# Side-chain chemistry at a nanobody interface with ComFB

An acidic helical surface interrupted by nonpolar side chains sets a binder two tasks: to cover the hydrophobic groups, and to do so without stripping water from carboxylates that then have no partner. The competence protein ComFB from Arcobacteraceae presents such a site, with D44, D48, D69, D76 and D79 lying among Y45, V49, Y52, V56 and M80.

The target sequence, possibly one domain of the protein, is: MNVIEQLEKLLKTEVLIQVNEEIKVIEKFLLKQKDSEDLKVELDYMLDVKKYYEQVLLHIDKKILSEEDAVKILQDLEDMRDDEDDI

The starting binder, a 116-residue nanobody, is: EVKLVESGGGLVQPGGSLRLSCAASGSYVIFFRMGWYRQTPGKQRDLVADISISGRTNYGDSVKGRFTISRDNTKNTVYLQMNSLKPEDTAVYYCYGRDLRSNTYWGQGTQVTVSS

Backbone model:
Amino acid sequence: MNVIEQLEKLLKTEVLIQVNEEIKVIEKFLLKQKDSEDLKVELDYMLDVKKYYEQVLLHIDKKILSEEDAVKILQDLEDMRDDEDDI
Amino acid sequence: EVKLVESGGGLVQPGGSLRLSCAASGSYVIFFRMGWYRQTPGKQRDLVADISISGRTNYGDSVKGRFTISRDNTKNTVYLQMNSLKPEDTAVYYCYGRDLRSNTYWGQGTQVTVSS
Repeated sequence: MNVIEQLEKLLKTEVLIQVNEEIKVIEKFLLKQKDSEDLKVELDYMLDVKKYYEQVLLHIDKKILSEEDAVKILQDLEDMRDDEDDI
Repeated sequence: EVKLVESGGGLVQPGGSLRLSCAASGSYVIFFRMGWYRQTPGKQRDLVADISISGRTNYGDSVKGRFTISRDNTKNTVYLQMNSLKPEDTAVYYCYGRDLRSNTYWGQGTQVTVSS
């Protein structure tokens, strides 16, 4: 599987699923704490993250994304995962 | 290498208008946030306006209501429409972009001069 196909699969089957689930959780908390500025800021951030990866998928579909670009994005995703795990 | 290229600066009379543009060139990048700072001699760079990839905007207090920021996500291009310009708006305007990893990229700056 080439790197562009790996990136597309990762975004569709893991990254966007996780982002959408986190958005749902934040939205549920906002129903109970409608004045929380921290939750609003977090929601706005997650919506931007979602839009970012949707644009990456769009560029894959339009054949704009090169294999070199896909490698960089994959590395960024792996680096963020490592930071999150604190290992 | 990613480079941001500004255009649209210049000399204008008070009350006039200018439109700044800034486009990414070079390597592929999608900016999480794009916008403009400005700097006058002897002062720090101040936020003029920025806009997120989802379209949420922030404006500096001194430009709110007079300036309008917009972006084209497919071109990684940001625009600043500047209306009702004042001598106090005279500055070098720097485009910036921030990627997902919080790396910040700056343009070279474009001079805006508001003077009779």

Residues are numbered sequentially along each chain, not by an antibody scheme. All structures and binding outcomes here are computational estimates, and none has been measured. Each variant is compared with the parent sequence, meaning the best design up to that point.

## 1. S52D/R101I

The predicted effect of S52D/R101I on binding is strongly detrimental. In the parent, S52 in CDR2 hydrogen-bonds to target D48, and R101 in CDR3 forms a salt bridge with target D76. The variant cannot be placed reliably, but it plausibly sets like charges together at the first site and leaves a carboxylate unpaired at the second.

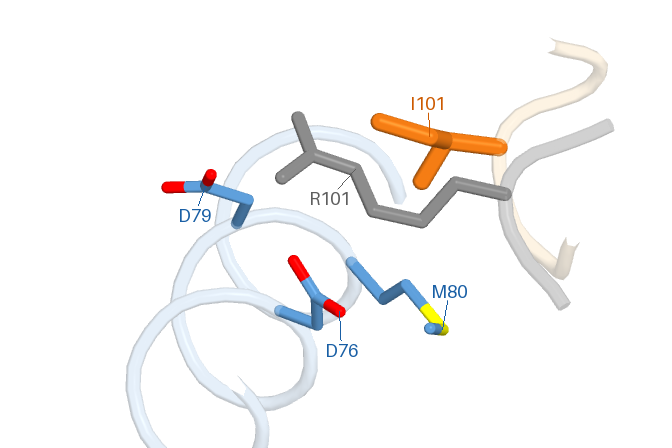
R101I overlaid on the parent pose near target D76, D79 and M80, with the old side chain gray, the new one orange and target residues blue. In every panel, a dashed line is a polar contact in that particular model; the description keeps to bonds found in a majority of the models.

## 2. R56G/L100W

The R56G/L100W variant's computed affinity is far lower than the parent's. Glycine removes the salt bridge from R56 in CDR2 to target D44, while tryptophan may be too bulky where L100 in CDR3 rests against target Y52 and M80. No dependable complex emerges, and either change could be responsible.

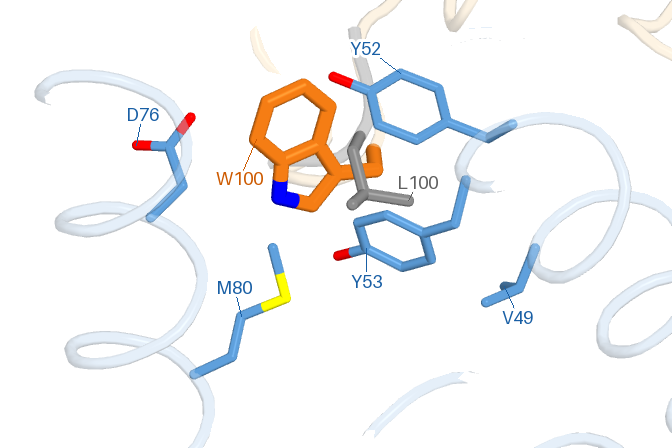
L100W overlaid on the parent pose near target Y52, Y53 and M80.

## 3. S54T/L100I/R101K

Placed in the parent sequence, S54T/L100I/R101K shifts predicted binding sharply for the worse. All three changes are conservative. Threonine retains the hydroxyl that S54 in CDR2 offers target D48, isoleucine remains hydrophobic, and lysine keeps a positive charge for target D76. The variant's binding geometry is nevertheless uncertain, and the parent's contacts do not explain why.

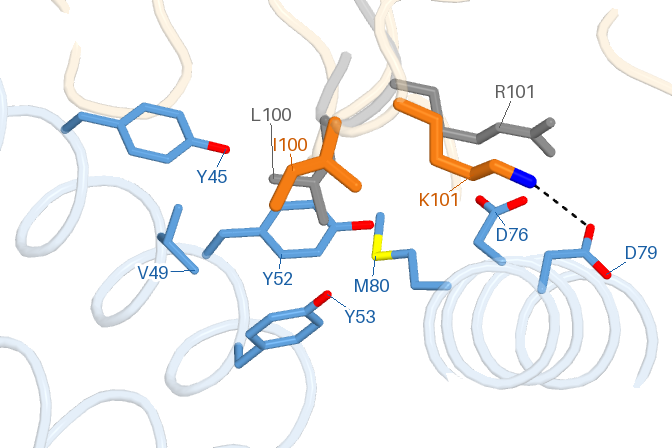
L100I and R101K with target Y52, D76 and M80.

## 4. S52D/R101K

With S52D/R101K, the binder's modelled hold on the target loosens greatly, and its position becomes uncertain. Lysine could in principle still pair with target D76. Aspartate, however, replaces a hydrogen-bond donor beside target D48 with a negative charge. Repulsion would fit both S52D variants, although neither isolates that change.

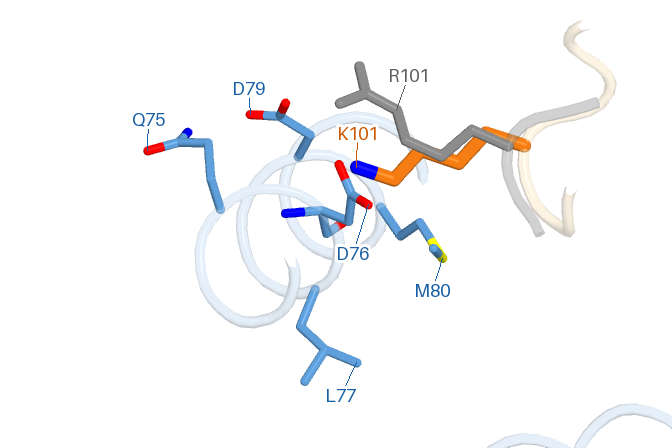
R101K overlaid on the parent pose near target D76 and D79.

## 5. F32R/I53Y/R101H

For F32R/I53Y/R101H, the computed verdict is severely detrimental, with no trustworthy placement. The parent's F32 in CDR1 lies against target Y45, D48, V49 and Y52, and I53 in CDR2 against target D48, K51 and Y52. Charge and extra bulk may disrupt this cluster, while a mostly neutral histidine would replace the salt bridge to target D76 poorly.

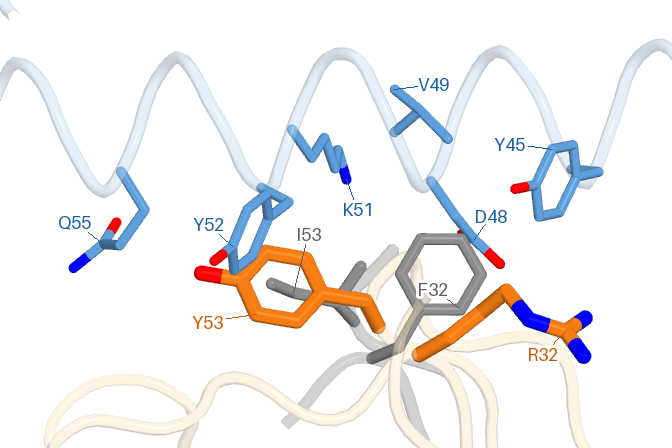
I53Y and F32R with target Y45, D48, K51 and Y52.

## 6. I53L/R101I

Following I53L/R101I, the target is predicted to be bound far worse than by the parent. Leucine keeps the hydrophobicity of I53 but presents a different shape to target K51 and Y52, and isoleucine at 101 cannot pair with target D76. Without a reliable complex, the costs of shape and charge cannot be separated.

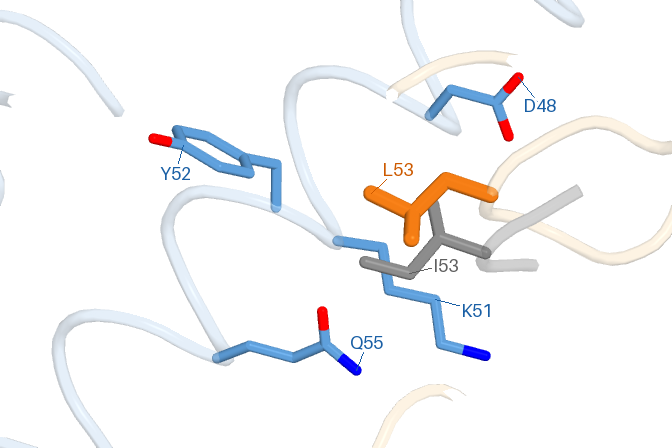
I53L with target D48, K51 and Y52.

## 7. S54T/L100I/T104I

The predicted effect of S54T/L100I/T104I on binding is favorable. T54 preserves the serine's backbone and side-chain hydrogen bonds to target D48 and adds packing against target L47, D48 and K51. I100 keeps target Y52 and M80 and also reaches target Y53. Position 104 in CDR3 makes no persistent target contact before or after.

Closer packing may explain the gain, but variant 3 shares S54T and L100I, so the choice between T104I and R101K evidently matters as well. All three changes enter the parent sequence.

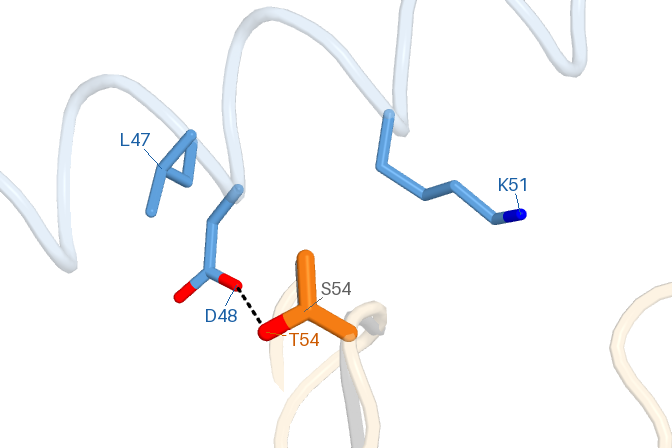
S54T with target L47, D48 and K51.

## 8. I53S/R101I

The I53S/R101I variant's computed affinity is far below that of the new parent, and no credible complex results. R101 now bridges both target D76 and D79, which isoleucine cannot do. Serine at 53 also withdraws most of the nonpolar surface lying against target K51 and Y52. Both losses probably count.

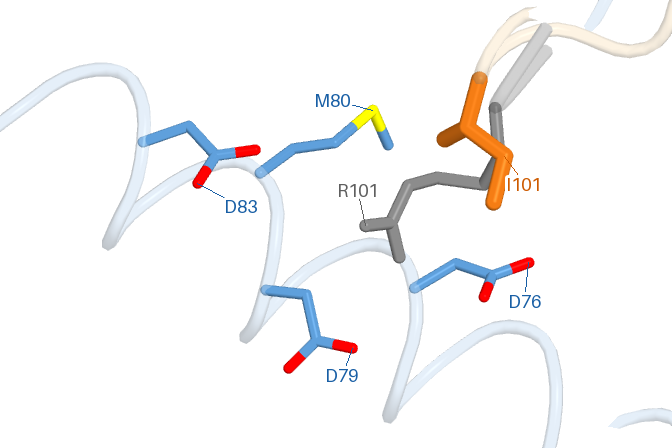
R101I overlaid on the parent pose near target D76 and D79.

## 9. F32H/S52R/I100W

Introducing F32H/S52R/I100W shifts predicted binding very unfavorably and leaves the geometry unresolved. Histidine brings polarity to the contact with target V49 and Y52. Arginine complements target D48 in charge but may not fit where a serine sat. Tryptophan at 100, as in variant 2, could crowd target Y52 and M80.

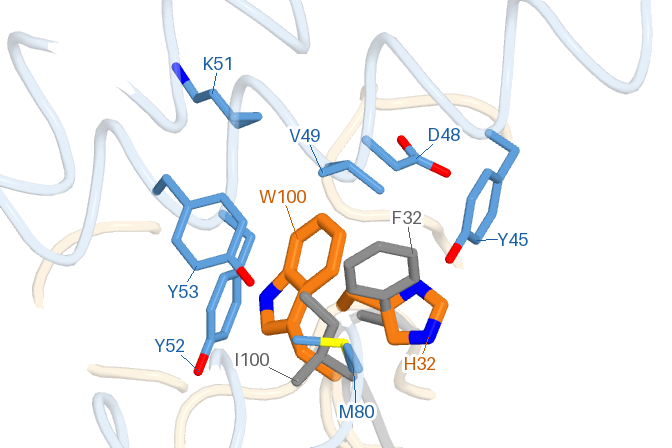
I100W and F32H overlaid on the parent pose near target V49, Y52 and M80.

## 10. T54L/R56S

With T54L/R56S, the modelled hold on the target weakens markedly. The parent's T54 hydrogen-bonds to target D48, and R56 now forms salt bridges with target D44 and D48. Removing the threonine hydroxyl and the positive charge together probably leaves these acids poorly compensated, though the variant gives no reliable structure to inspect.

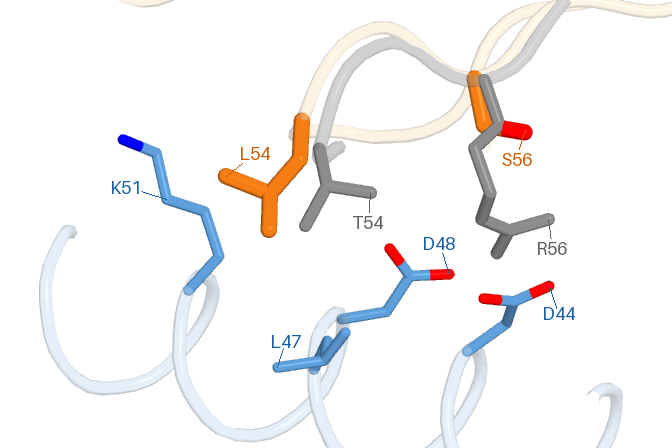
T54L and R56S overlaid on the parent pose near target D44 and D48.

## 11. G55D/R101K

The computed verdict on G55D/R101K is beneficial. K101 retains the arginine's salt bridges to target D76 and D79, and position 55 in CDR2 has no lasting target contact as either glycine or aspartate. These contacts do not explain the improvement.

The variant differs from variant 3 only by G55D and T104I, so residues without direct contacts appear to matter, perhaps through loop conformation. Both changes are carried forward.

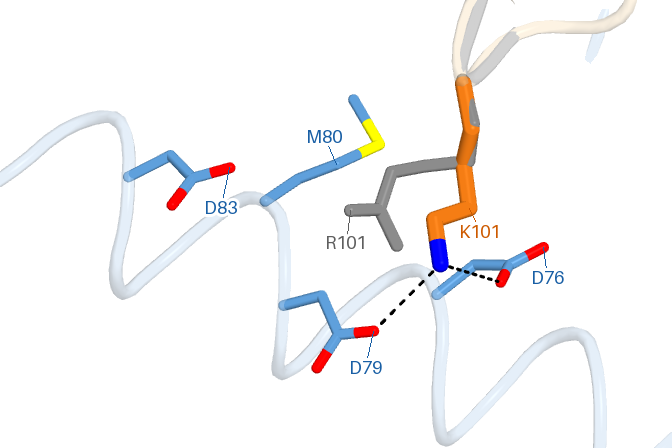
R101K with target D76 and D79.

## 12. Y28W/T54A

Following Y28W/T54A, the target is expected to be bound worse than by the parent. W28 in CDR1 reproduces the tyrosine's hydrogen bond to target H59 and its packing against target H59, L65, D69 and I73. A54 still touches target D48 but loses the hydrogen bond to it and the contact with target K51. Binder S52 regains a hydrogen bond to that aspartate, apparently without compensating. The contacts point toward T54A, although the change is not tested alone.

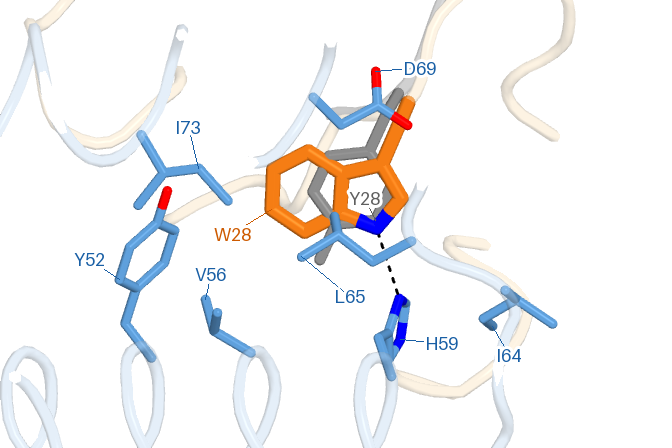
Y28W with target H59, L65, D69 and I73.

## 13. Y28N/F32L/K101N

The predicted effect of Y28N/F32L/K101N is highly detrimental, and the binder cannot be positioned with confidence. Asparagine at 28 is probably too short to span target H59, L65 and I73, while at 101 it lacks the charge for target D76 and D79. Leucine at 32 is smaller than phenylalanine but still nonpolar, and its own contribution cannot be read here.

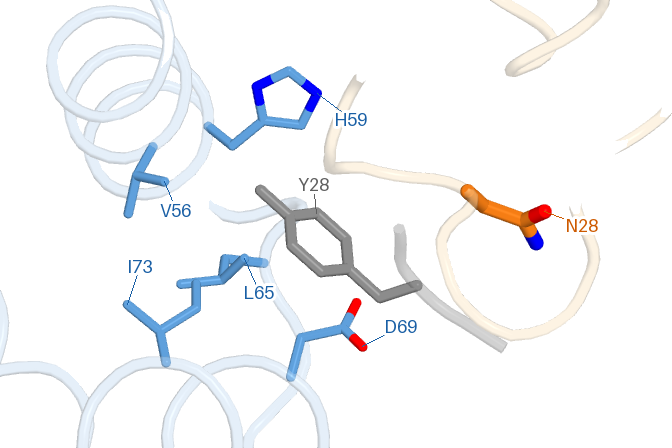
Y28N with target H59, L65, D69 and I73.

## 14. S27Y/I53T

The S27Y/I53T variant's computed affinity is much lower than the parent's. Y27 settles against target K72, which the CDR1 serine only grazes. T53 keeps target K51 and hydrogen-bonds to the backbone and side chain of target D48, as binder S52 and T54 also gain hydrogen bonds to that residue. However, the isoleucine's contact with target Y52 disappears, suggesting that added polar bonds do not replace cover of this ring.

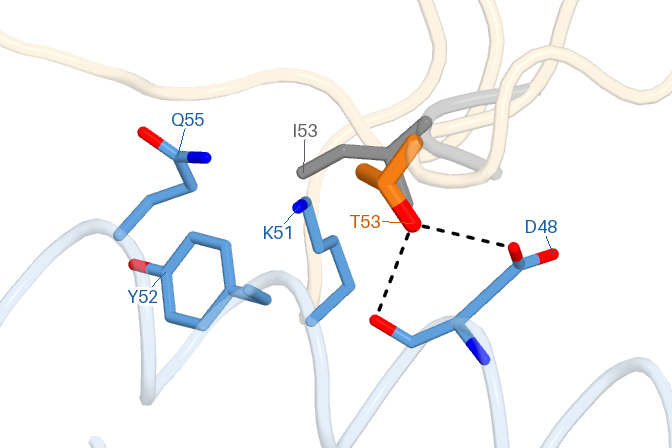
I53T with target D48, K51 and Y52.

## 15. F32H/I53R

Placed in the parent sequence, F32H/I53R moves predicted binding steeply in the unfavorable direction. F32 and I53 both lie against target D48 and Y52. Although histidine and arginine might seem suited to an acidic site, no convincing complex forms, possibly because this shared patch needs nonpolar surface.

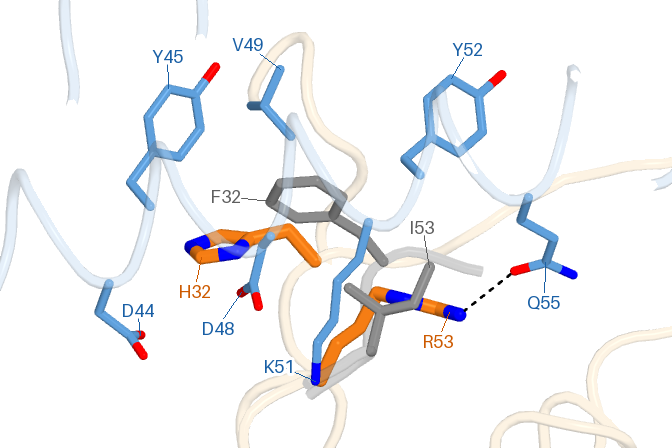
F32H and I53R with target D48, V49, K51 and Y52.

## 16. F32L/R33V

With F32L/R33V, the binder's modelled hold on the target tightens. L32 keeps target D48 and Y52 but gives up the phenylalanine's contacts with target Y45 and V49, and binder S52 recovers its hydrogen bond to target D48. Position 33 in CDR1 has no sustained target contact with either side chain.

A smaller hydrophobic residue may let the loops seat better, or R33V may act indirectly; the contacts do not decide. The loss in variant 13 now looks more attributable to its asparagines. Both changes join the parent sequence.

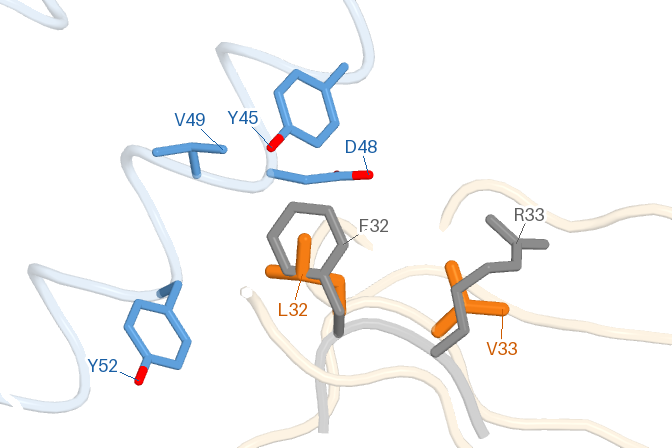
F32L and R33V with target Y45, D48, V49 and Y52.

## 17. I53Q/R56Y

For I53Q/R56Y, the computed verdict is strongly detrimental. Q53 stays against target D48 and K51, and hydrogen-bonds to target Q55 and, through its backbone, to target D48, but it loses target Y52. Y56 only brushes target D44, forfeiting the arginine's salt bridges to target D44 and D48. Binder T54 trades target K51 for L47 and gains a backbone hydrogen bond to target D48, while K101 lies closer against target D79. These adjustments seem unable to offset the lost charge and ring contact.

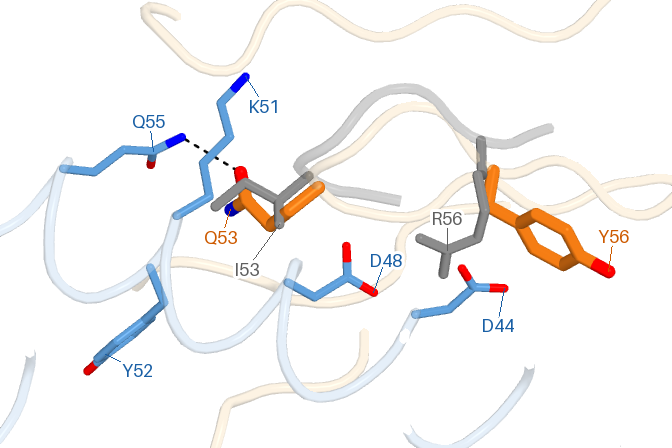
I53Q and R56Y with target D44, D48, Y52 and Q55.

## 18. Y28K/I30T/I100L

Following Y28K/I30T/I100L, the target is predicted to be bound far worse, with no well-defined complex. Lysine removes the ring that meets target H59, L65 and I73. Threonine makes CDR1 more polar where I30 covers target Y52, Q55, V56 and H59. Leucine at 100, now facing target V49, Y52 and M80, restores the starting residue, so the CDR1 changes are the likelier cause.

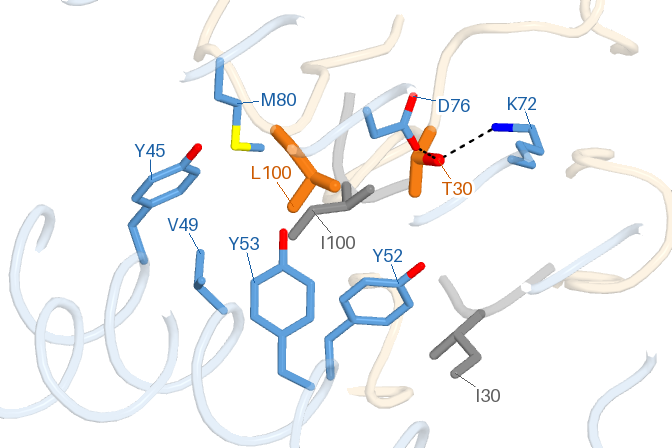
I100L and I30T with target V49, Y52 and M80.

## What the target asks of a binder

The best design is variant 16, which carries F32L/R33V/S54T/G55D/L100I/R101K/T104I. Its interface is modelled with confidence, and its predicted binding is far better than that of the starting nanobody.

Its sequence is: EVKLVESGGGLVQPGGSLRLSCAASGSYVIFLVMGWYRQTPGKQRDLVADISITDRTNYGDSVKGRFTISRDNTKNTVYLQMNSLKPEDTAVYYCYGRDIKSNIYWGQGTQVTVSS

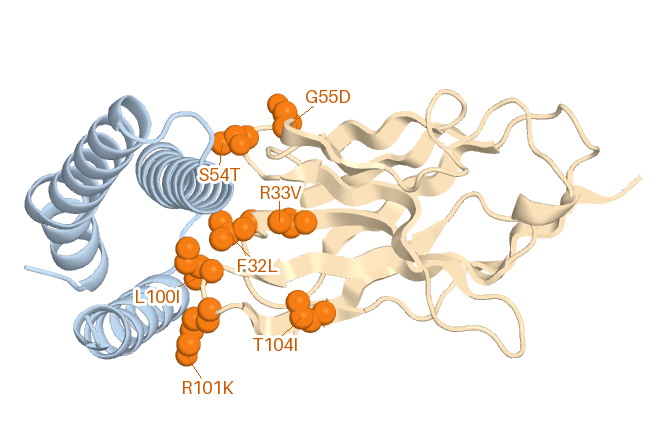
The final complex, with the target pale blue, the binder pale orange and side chains that differ from the start shown as orange spheres.

The predictions favor a hydrophobic enclosure of target Y52, built from binder I30, L32, I53 and I100, with an aromatic residue such as Y28 extending the interface to target H59, L65 and I73. Around this center they favor partners for the acids: small hydroxyl side chains at binder positions 52 and 54 for target D48, arginine at 56 for target D44 and D48, and lysine or arginine at 101 for target D76 and D79. Binder V33, D55 and I104 accompany predicted gains without steady contacts, and their roles remain unexplained.

Because every variant combines changes, these preferences are inferences. The predictions argue against polar or charged residues in the hydrophobic center, tryptophan at binder position 100, aspartate at 52, and loss of the hydroxyl at 54 or the positive charge at 56 or 101.